# Fitting a nanobody to bacterial acylphosphatase

A phenylalanine on a helix of bacterial acylphosphatase sits at the heart of this binding site, surrounded by small nonpolar side chains from a nanobody.

Target sequence: MVRFYFRFTGRVQGVGFRFFVAMNAERCHLTGWVKNMSDGSVTAEVQGTRVEIEKFLNLIQTGNRFVRVDEIEKEERPYEENEKRFHVRY

Starting nanobody: EVQLVESGGGLVQPGRSLTLSCAASGSISDYKVMGWYRQAPGKQRELVAAIMREVIVYADSVKGRFTISRDNAKNSIYLQMNSLRPEDTALYYCARFGFGGIAPDYWGQGTQVTVSS

That residue is target Phe19. Each round mutates the reference, meaning the best design so far, within the nanobody's binding loops, CDR1 to CDR3. Mutated residues always belong to the binder, and numbering is sequential along each chain. All structures here are predictions, and every outcome is computed from them rather than measured.

## Round 1

What does Tyr31→Phe + Ala50→Glu do, when Tyr31 in CDR1 grazes target Arg27 and Ala50 in CDR2 rests against target Phe19?

Result: The modelled interface deteriorates sharply, with no reliable placement of the binder. Burying a charge against Phe19 is a likely cost.

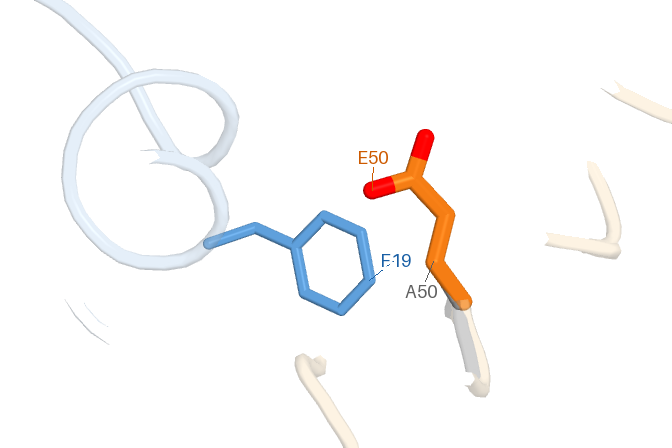
Ala50→Glu overlaid on the reference pose near target Phe19, with the old side chain gray, the new one orange and the target blue. Only one of the repeated predictions is pictured each time, with dashes for its possible hydrogen bonds; only those that persist from model to model count as bonds in the text.

## Round 2

Tyr58 in CDR2 lies against target Tyr90 and shares a backbone hydrogen bond with it, while Ile102 in CDR3 touches target Asn64 and Phe66. How does Tyr58→Asp + Ile102→Val fare?

Result: The modelled interface deteriorates and the pose is uncertain. Both side chains shrink, so lost packing may contribute.

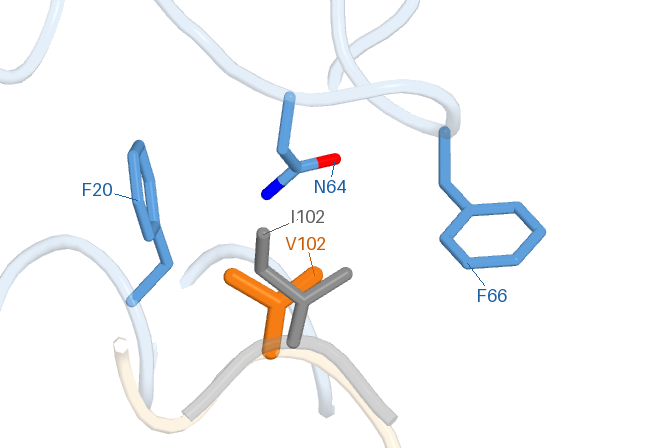
Ile102→Val overlaid on the reference pose, near target Phe20, Asn64 and Phe66.

## Round 3

In CDR2, Val55 touches target Phe19, Ala22 and Glu26, and Val57 touches target Phe19 and Val88. What follows from Val55→Ile + Val57→Leu?

Result: No dependable pose emerges, and the modelled interface deteriorates. Enlarging both neighbours together may crowd Phe19.

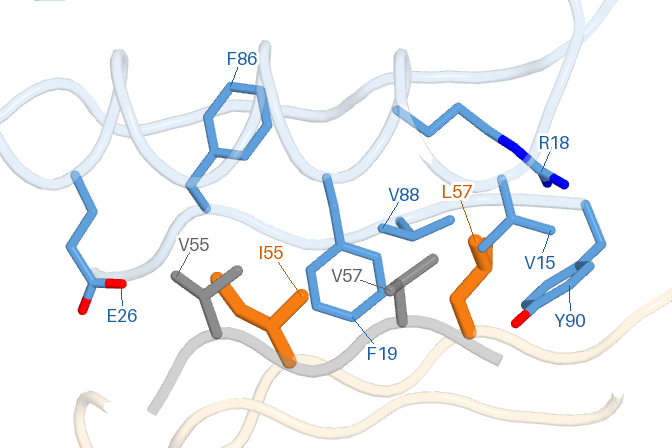
Val55→Ile + Val57→Leu near target Phe19, Glu26 and Val88.

## Round 4

What about Ala50→Leu + Tyr58→Gln, at the positions facing target Phe19 and Tyr90 respectively?

Result: The modelled interface deteriorates. Without a trustworthy pose, contacts cannot say which mutation is responsible.

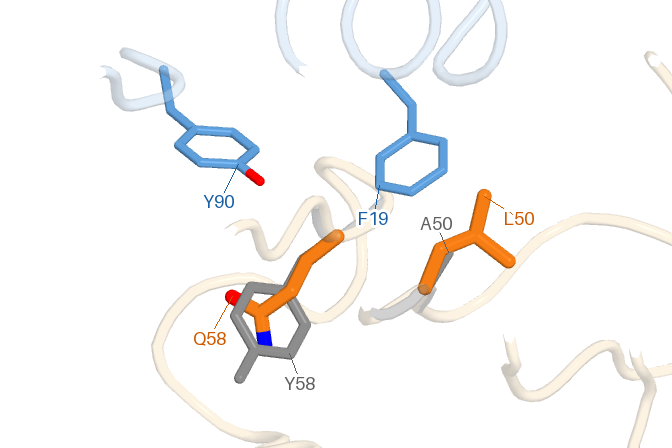
Ala50→Leu + Tyr58→Gln overlaid on the reference pose, near target Phe19 and Tyr90.

## Round 5

What happens when Tyr58→Ala + Ile102→Leu replaces the ring beside target Tyr90 and moves a branch beside target Asn64 and Phe66?

Result: The modelled interface deteriorates, leaving the binder's position unclear. Alanine may be too small to stand in for the ring.

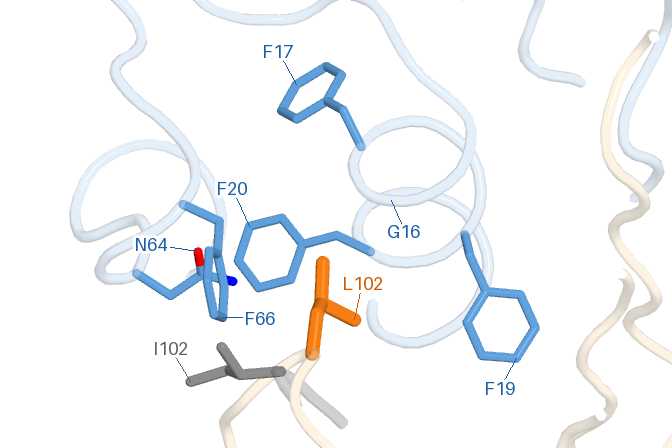
Ile102→Leu near target Phe20, Asn64 and Phe66.

## Round 6

Arg53 in CDR2 forms a salt bridge with target Glu26, and Val57 meets target Phe19 and Val88. What comes of Arg53→Ala + Val57→Met?

Result: With this pair, the modelled interface deteriorates. The pose is unresolved, but alanine cannot supply the salt bridge, a plausible cause.

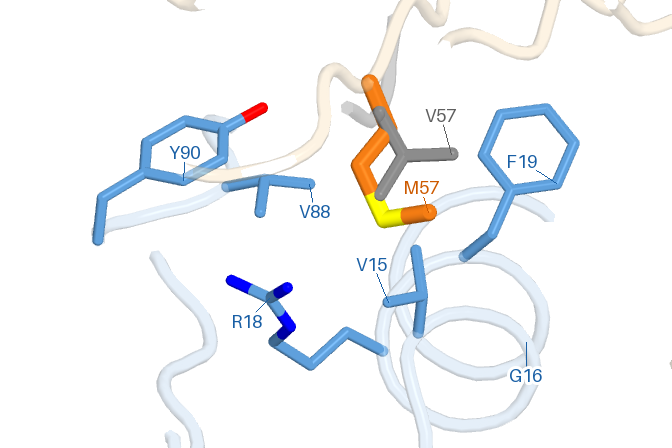
Val57→Met near target Arg18, Phe19 and Val88.

## Round 7

How does Tyr31→Glu + Tyr58→Leu compare, given that Tyr31 only brushes target Arg27 while Tyr58 leans on target Tyr90?

Result: The modelled interface holds about level, and the reference stays. Glu31 finds no steady partner, and Leu58 keeps the backbone hydrogen bond to Tyr90 without the packing. Binder Met52 and Val55 lose touch with target Glu26 and Phe19 respectively. A bulky nonpolar residue may be enough at position 58.

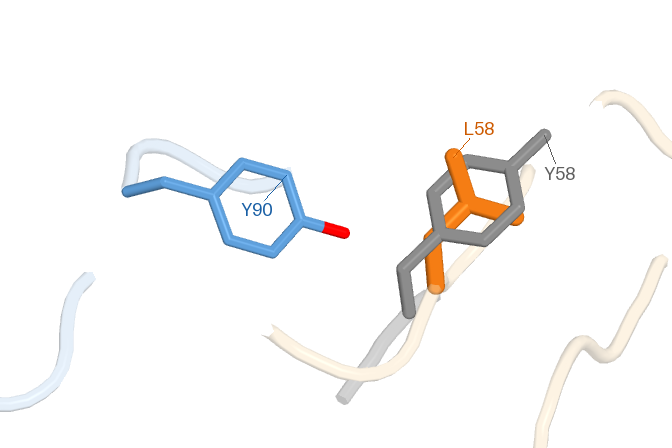
Tyr58→Leu beside target Tyr90.

## Round 8

Tyr58 adjoins target Tyr90, and Gly100 in CDR3 just reaches target Met23. What does Tyr58→Ala + Gly100→Leu bring?

Result: The modelled interface deteriorates, with no convincing pose. Ala58, shared with round 5, is a suspect, though it is not tested alone.

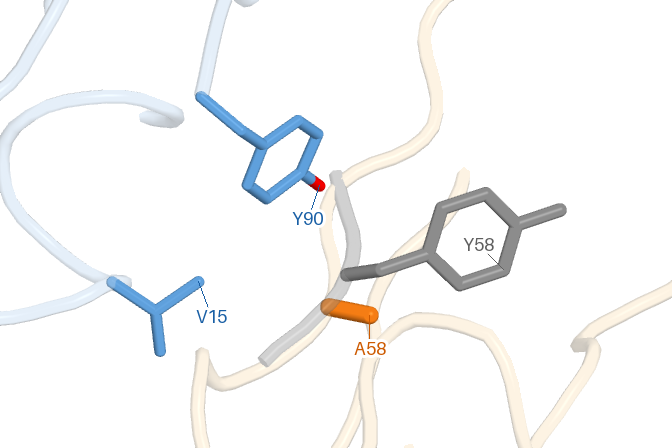
Tyr58→Ala near target Val15 and Tyr90.

## Round 9

What is the effect of Arg53→Tyr alone, where the arginine pairs with target Glu26?

Result: The modelled interface deteriorates and the placement is unreliable. Together with round 6, this suggests that a positive charge opposite Glu26 matters.

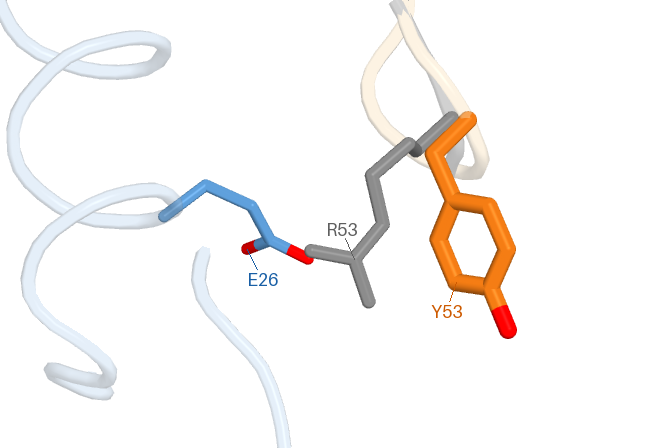
Arg53→Tyr beside target Glu26.

## Round 10

Ala50 abuts target Phe19, while Ile56 in CDR2 skims target Val88 and Tyr90. How does Ala50→Lys + Ile56→Tyr turn out?

Result: The modelled interface deteriorates severely, and no clear pose forms. Alongside round 1, this suggests that neither charge suits position 50, although both rounds include another mutation.

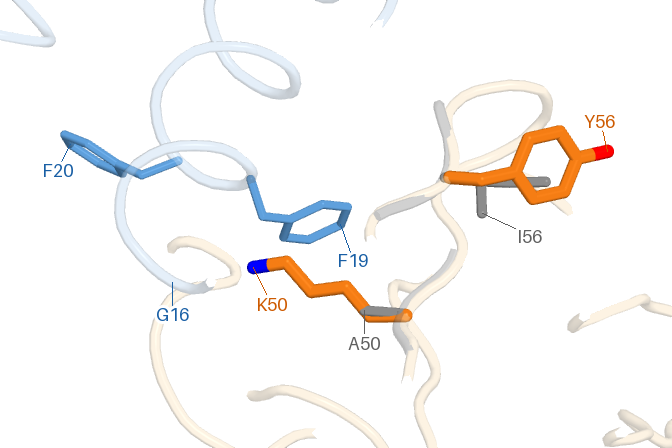
Ala50→Lys + Ile56→Tyr overlaid on the reference pose, near target Gly16, Phe19 and Phe20.

## Round 11

What if Tyr58→Glu + Ile102→Thr replaces the tyrosine against target Tyr90 and the isoleucine against target Asn64 and Phe66?

Result: Again the modelled interface deteriorates without a settled pose. Smaller, more polar side chains probably match these aromatic surfaces poorly.

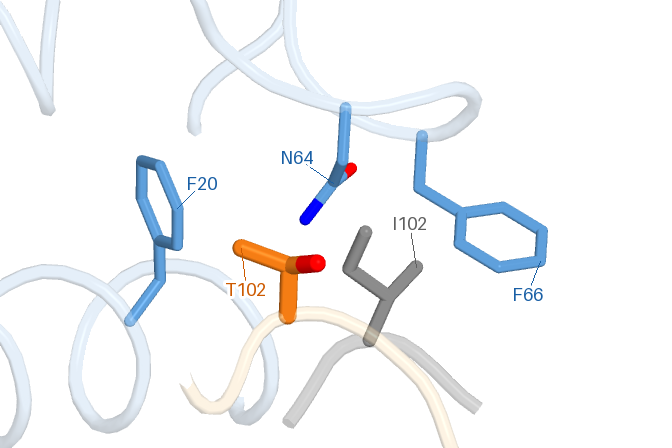
Ile102→Thr near target Phe20, Asn64 and Phe66.

## Round 12

Ala50 and Val57 both border target Phe19, and Val57 also touches target Val88. What does Ala50→Leu + Val57→Met do?

Result: The modelled interface is essentially unchanged, so the starting design remains the reference. Both residues keep those contacts, and Met57 adds target Arg18. Phe19 seems to tolerate some larger nonpolar neighbours.

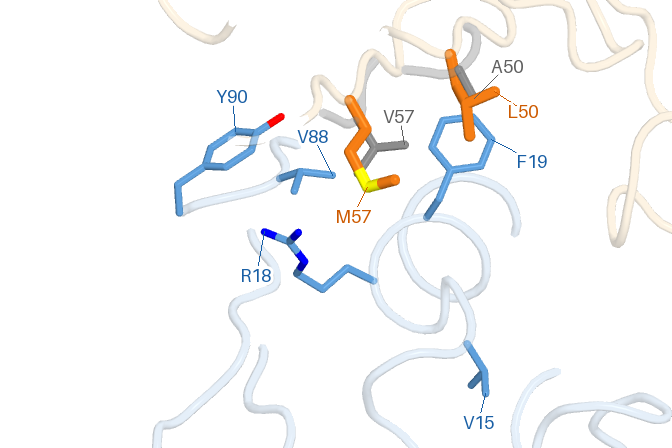
Ala50→Leu + Val57→Met near target Arg18, Phe19 and Val88.

## Round 13

Glu54 in CDR2 has no steady partner, while Val57 sits against target Phe19 and Val88. What follows from Glu54→Arg + Val57→Leu?

Result: The modelled interface improves, and this variant becomes the reference. Arg54 makes a salt bridge with target Glu26 and a backbone hydrogen bond to target Arg85. Leu57 touches target Val15, Phe19 and Tyr90. Elsewhere, binder Tyr31 engages target Arg27 and binder Phe97 reaches target Val15, while binder Asp60 loses its salt bridge with target Arg18. Reversing the charge near Glu26 plausibly helps, but neither mutation is isolated.

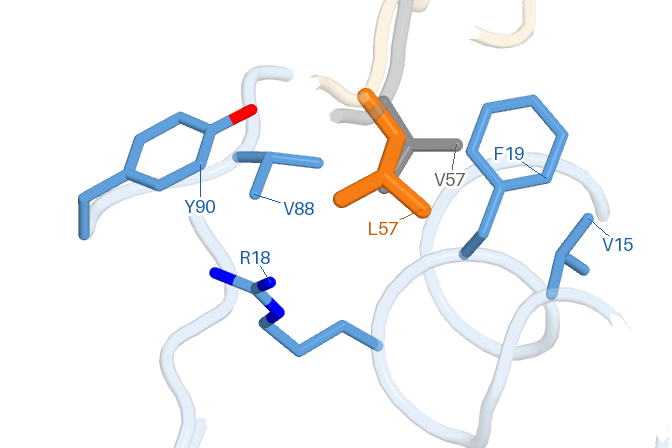
Val57→Leu near target Val15, Phe19 and Tyr90.

## Round 14

Ile102 now lies against target Phe20 and Phe66, its backbone hydrogen-bonded to that of target Val15. How does Ile102→Met fare?

Result: The modelled interface improves, and Met102 is carried forward. It keeps those interactions and adds packing against target Val15 and Val67, while the Asp60 salt bridge returns. Methionine's longer, flexible chain probably fills this nonpolar patch more fully.

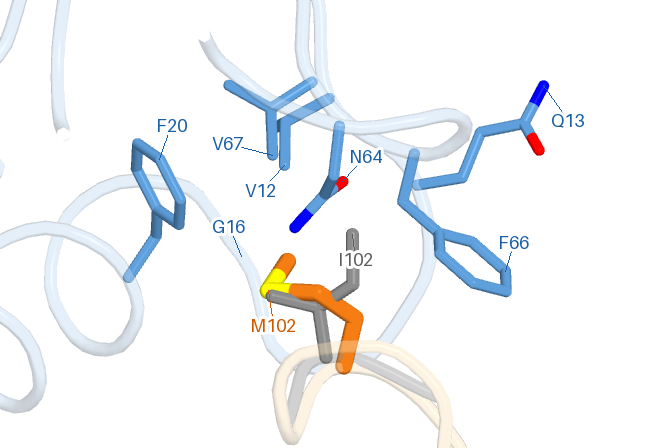
Ile102→Met near target Phe20, Phe66 and Val67.

## Round 15

What does Leu57→Ala do, with the leucine now touching target Arg18, Phe19 and Tyr90?

Result: The modelled interface deteriorates, so Leu57 stays. Ala57 reaches only Phe19. Binder Tyr31 and Phe97 lose packing, and Met102 loses its hydrogen bond, though it gains target Asn64. Leucine's bulk may therefore help seat the whole binder.

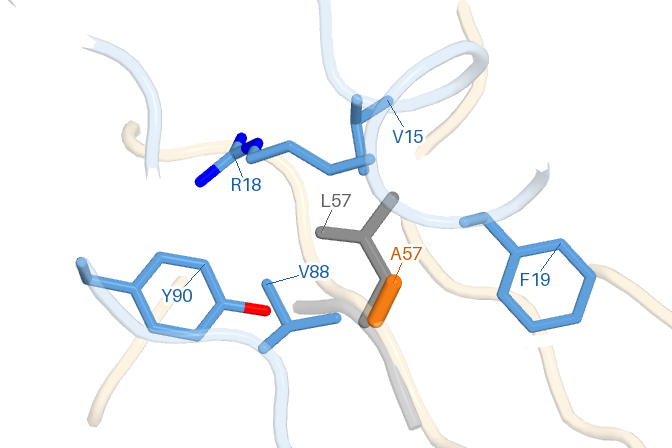
Leu57→Ala near target Arg18, Phe19 and Tyr90.

## Round 16

Lys32 in CDR1 makes no lasting target contact, and Ala103 in CDR3 touches target Phe66. What comes of Lys32→Thr + Ala103→Leu?

Result: Both mutations join the reference as the modelled interface improves. Thr32 also lacks a partner, whereas Leu103 spans target Gly14 and Phe66. Framework Leu47 of the binder loses target Val15. Leu103's longer reach is a likely explanation, though an indirect effect of Thr32 remains possible.

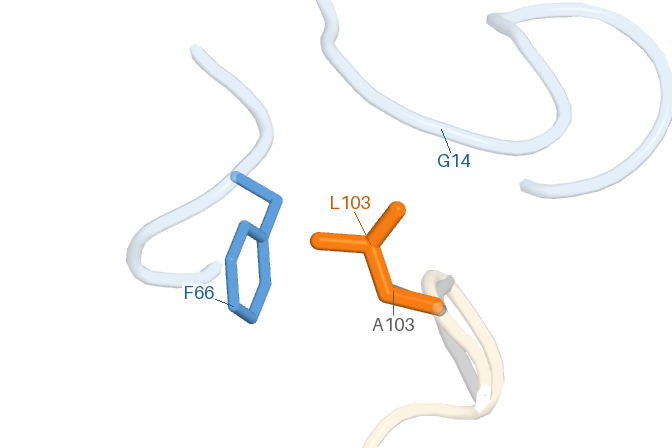
Ala103→Leu near target Gly14 and Phe66.

## Round 17

Gly100 grazes target Met23 and Asn64, while Met102 sits among target Val15, Phe20, Phe66 and Val67. What about Gly100→Phe + Met102→Val?

Result: The modelled interface improves, giving a new reference. Phe100 covers target Asn64 and Phe66. Val102 keeps the backbone hydrogen bond and trades target Val67 for Val12. Binder Leu47, Val55 and Leu103 gain target Val15, Phe86 and Gln13 respectively, while binder Met52 loses target Arg27. The large ring and compact valine may fit as a pair.

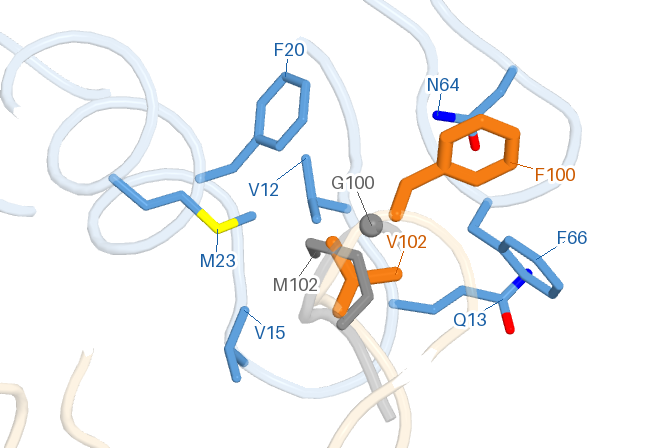
Gly100→Phe + Met102→Val near target Val12, Val15, Asn64 and Phe66.

## Round 18

Phe100 rests on target Asn64 and Phe66, and Val102 on target Val12, Val15, Phe20 and Phe66. How does Phe100→Asn + Val102→Met compare?

Result: The modelled interface deteriorates steeply, and the reference stands. Met102 resumes its earlier contacts, but Asn100 scarcely reaches the target. Among other shifts, binder Phe99 loses target Phe66 and Leu103 loses target Gln13. Since methionine serves well in round 14, the missing ring is the likelier cause.

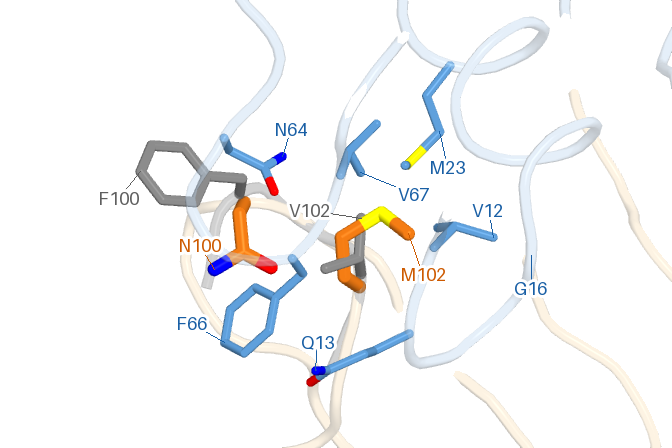
Phe100→Asn + Val102→Met near target Met23, Asn64, Phe66 and Val67.

## Round 19

In CDR2, Met52 lies along target Met23 and Glu26, and Ile56 lightly touches target Phe19, Val88 and Tyr90. What does Met52→Ile + Ile56→Phe bring?

Result: The modelled interface deteriorates greatly, and neither mutation is kept. Branching at 52 or a ring at 56 could disturb CDR2, but there is no reliable pose to show it.

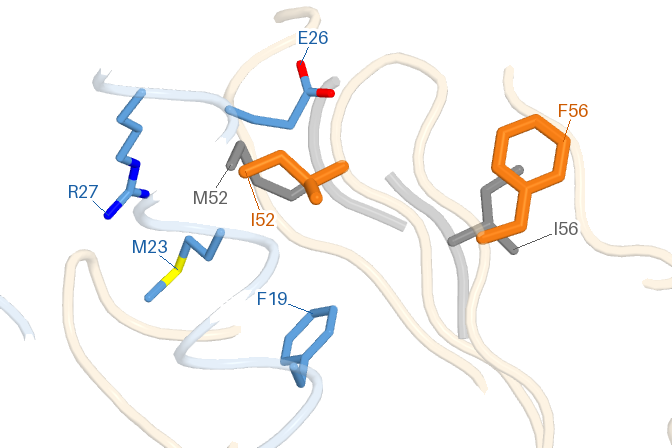
Met52→Ile + Ile56→Phe near target Phe19, Met23, Glu26 and Arg27.

## Which design comes out best?

The round 17 design does, with a confidently predicted interface that ranks far above the start. It carries Lys32→Thr + Glu54→Arg + Val57→Leu + Gly100→Phe + Ile102→Val + Ala103→Leu.

Final nanobody: EVQLVESGGGLVQPGRSLTLSCAASGSISDYTVMGWYRQAPGKQRELVAAIMRRVILYADSVKGRFTISRDNAKNSIYLQMNSLRPEDTALYYCARFGFFGVLPDYWGQGTQVTVSS

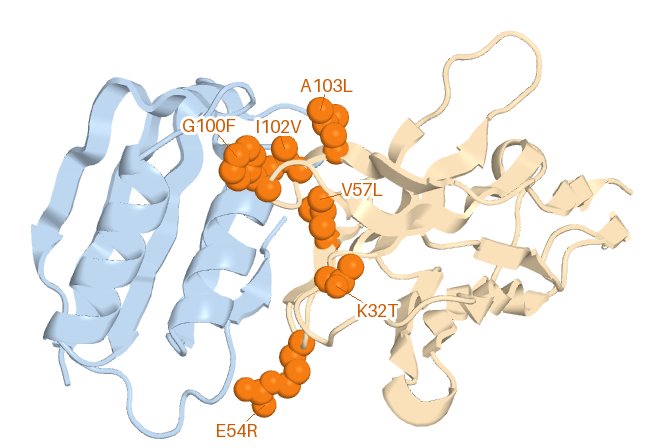
The final complex, with the target pale blue, the binder pale orange and side chains that differ from the start as orange spheres.

## What does this target want from a binder?

The predictions favor a nonpolar rim around target Phe19, formed by binder Val33, Ala50, Val55 and Leu57, with Met52 alongside on the same helix. They favor positive charge opposite target Glu26, supplied by Arg53 and Arg54, and a bulky residue such as tyrosine or leucine at 58 beside target Tyr90.

Around target Phe66, they favor a hydrophobic CDR3: phenylalanine at 100 paired with valine at 102, whose backbone bonds to target Val15, and leucine at 103. With glycine at 100, methionine outperforms isoleucine at 102.

Single mutations argue against trimming Leu57 to alanine or swapping Arg53 for tyrosine. Paired mutations suggest, less firmly, avoiding charge at 50, aromatic rings at 56, small or strongly polar residues at 58, and polar residues at 100 and 102.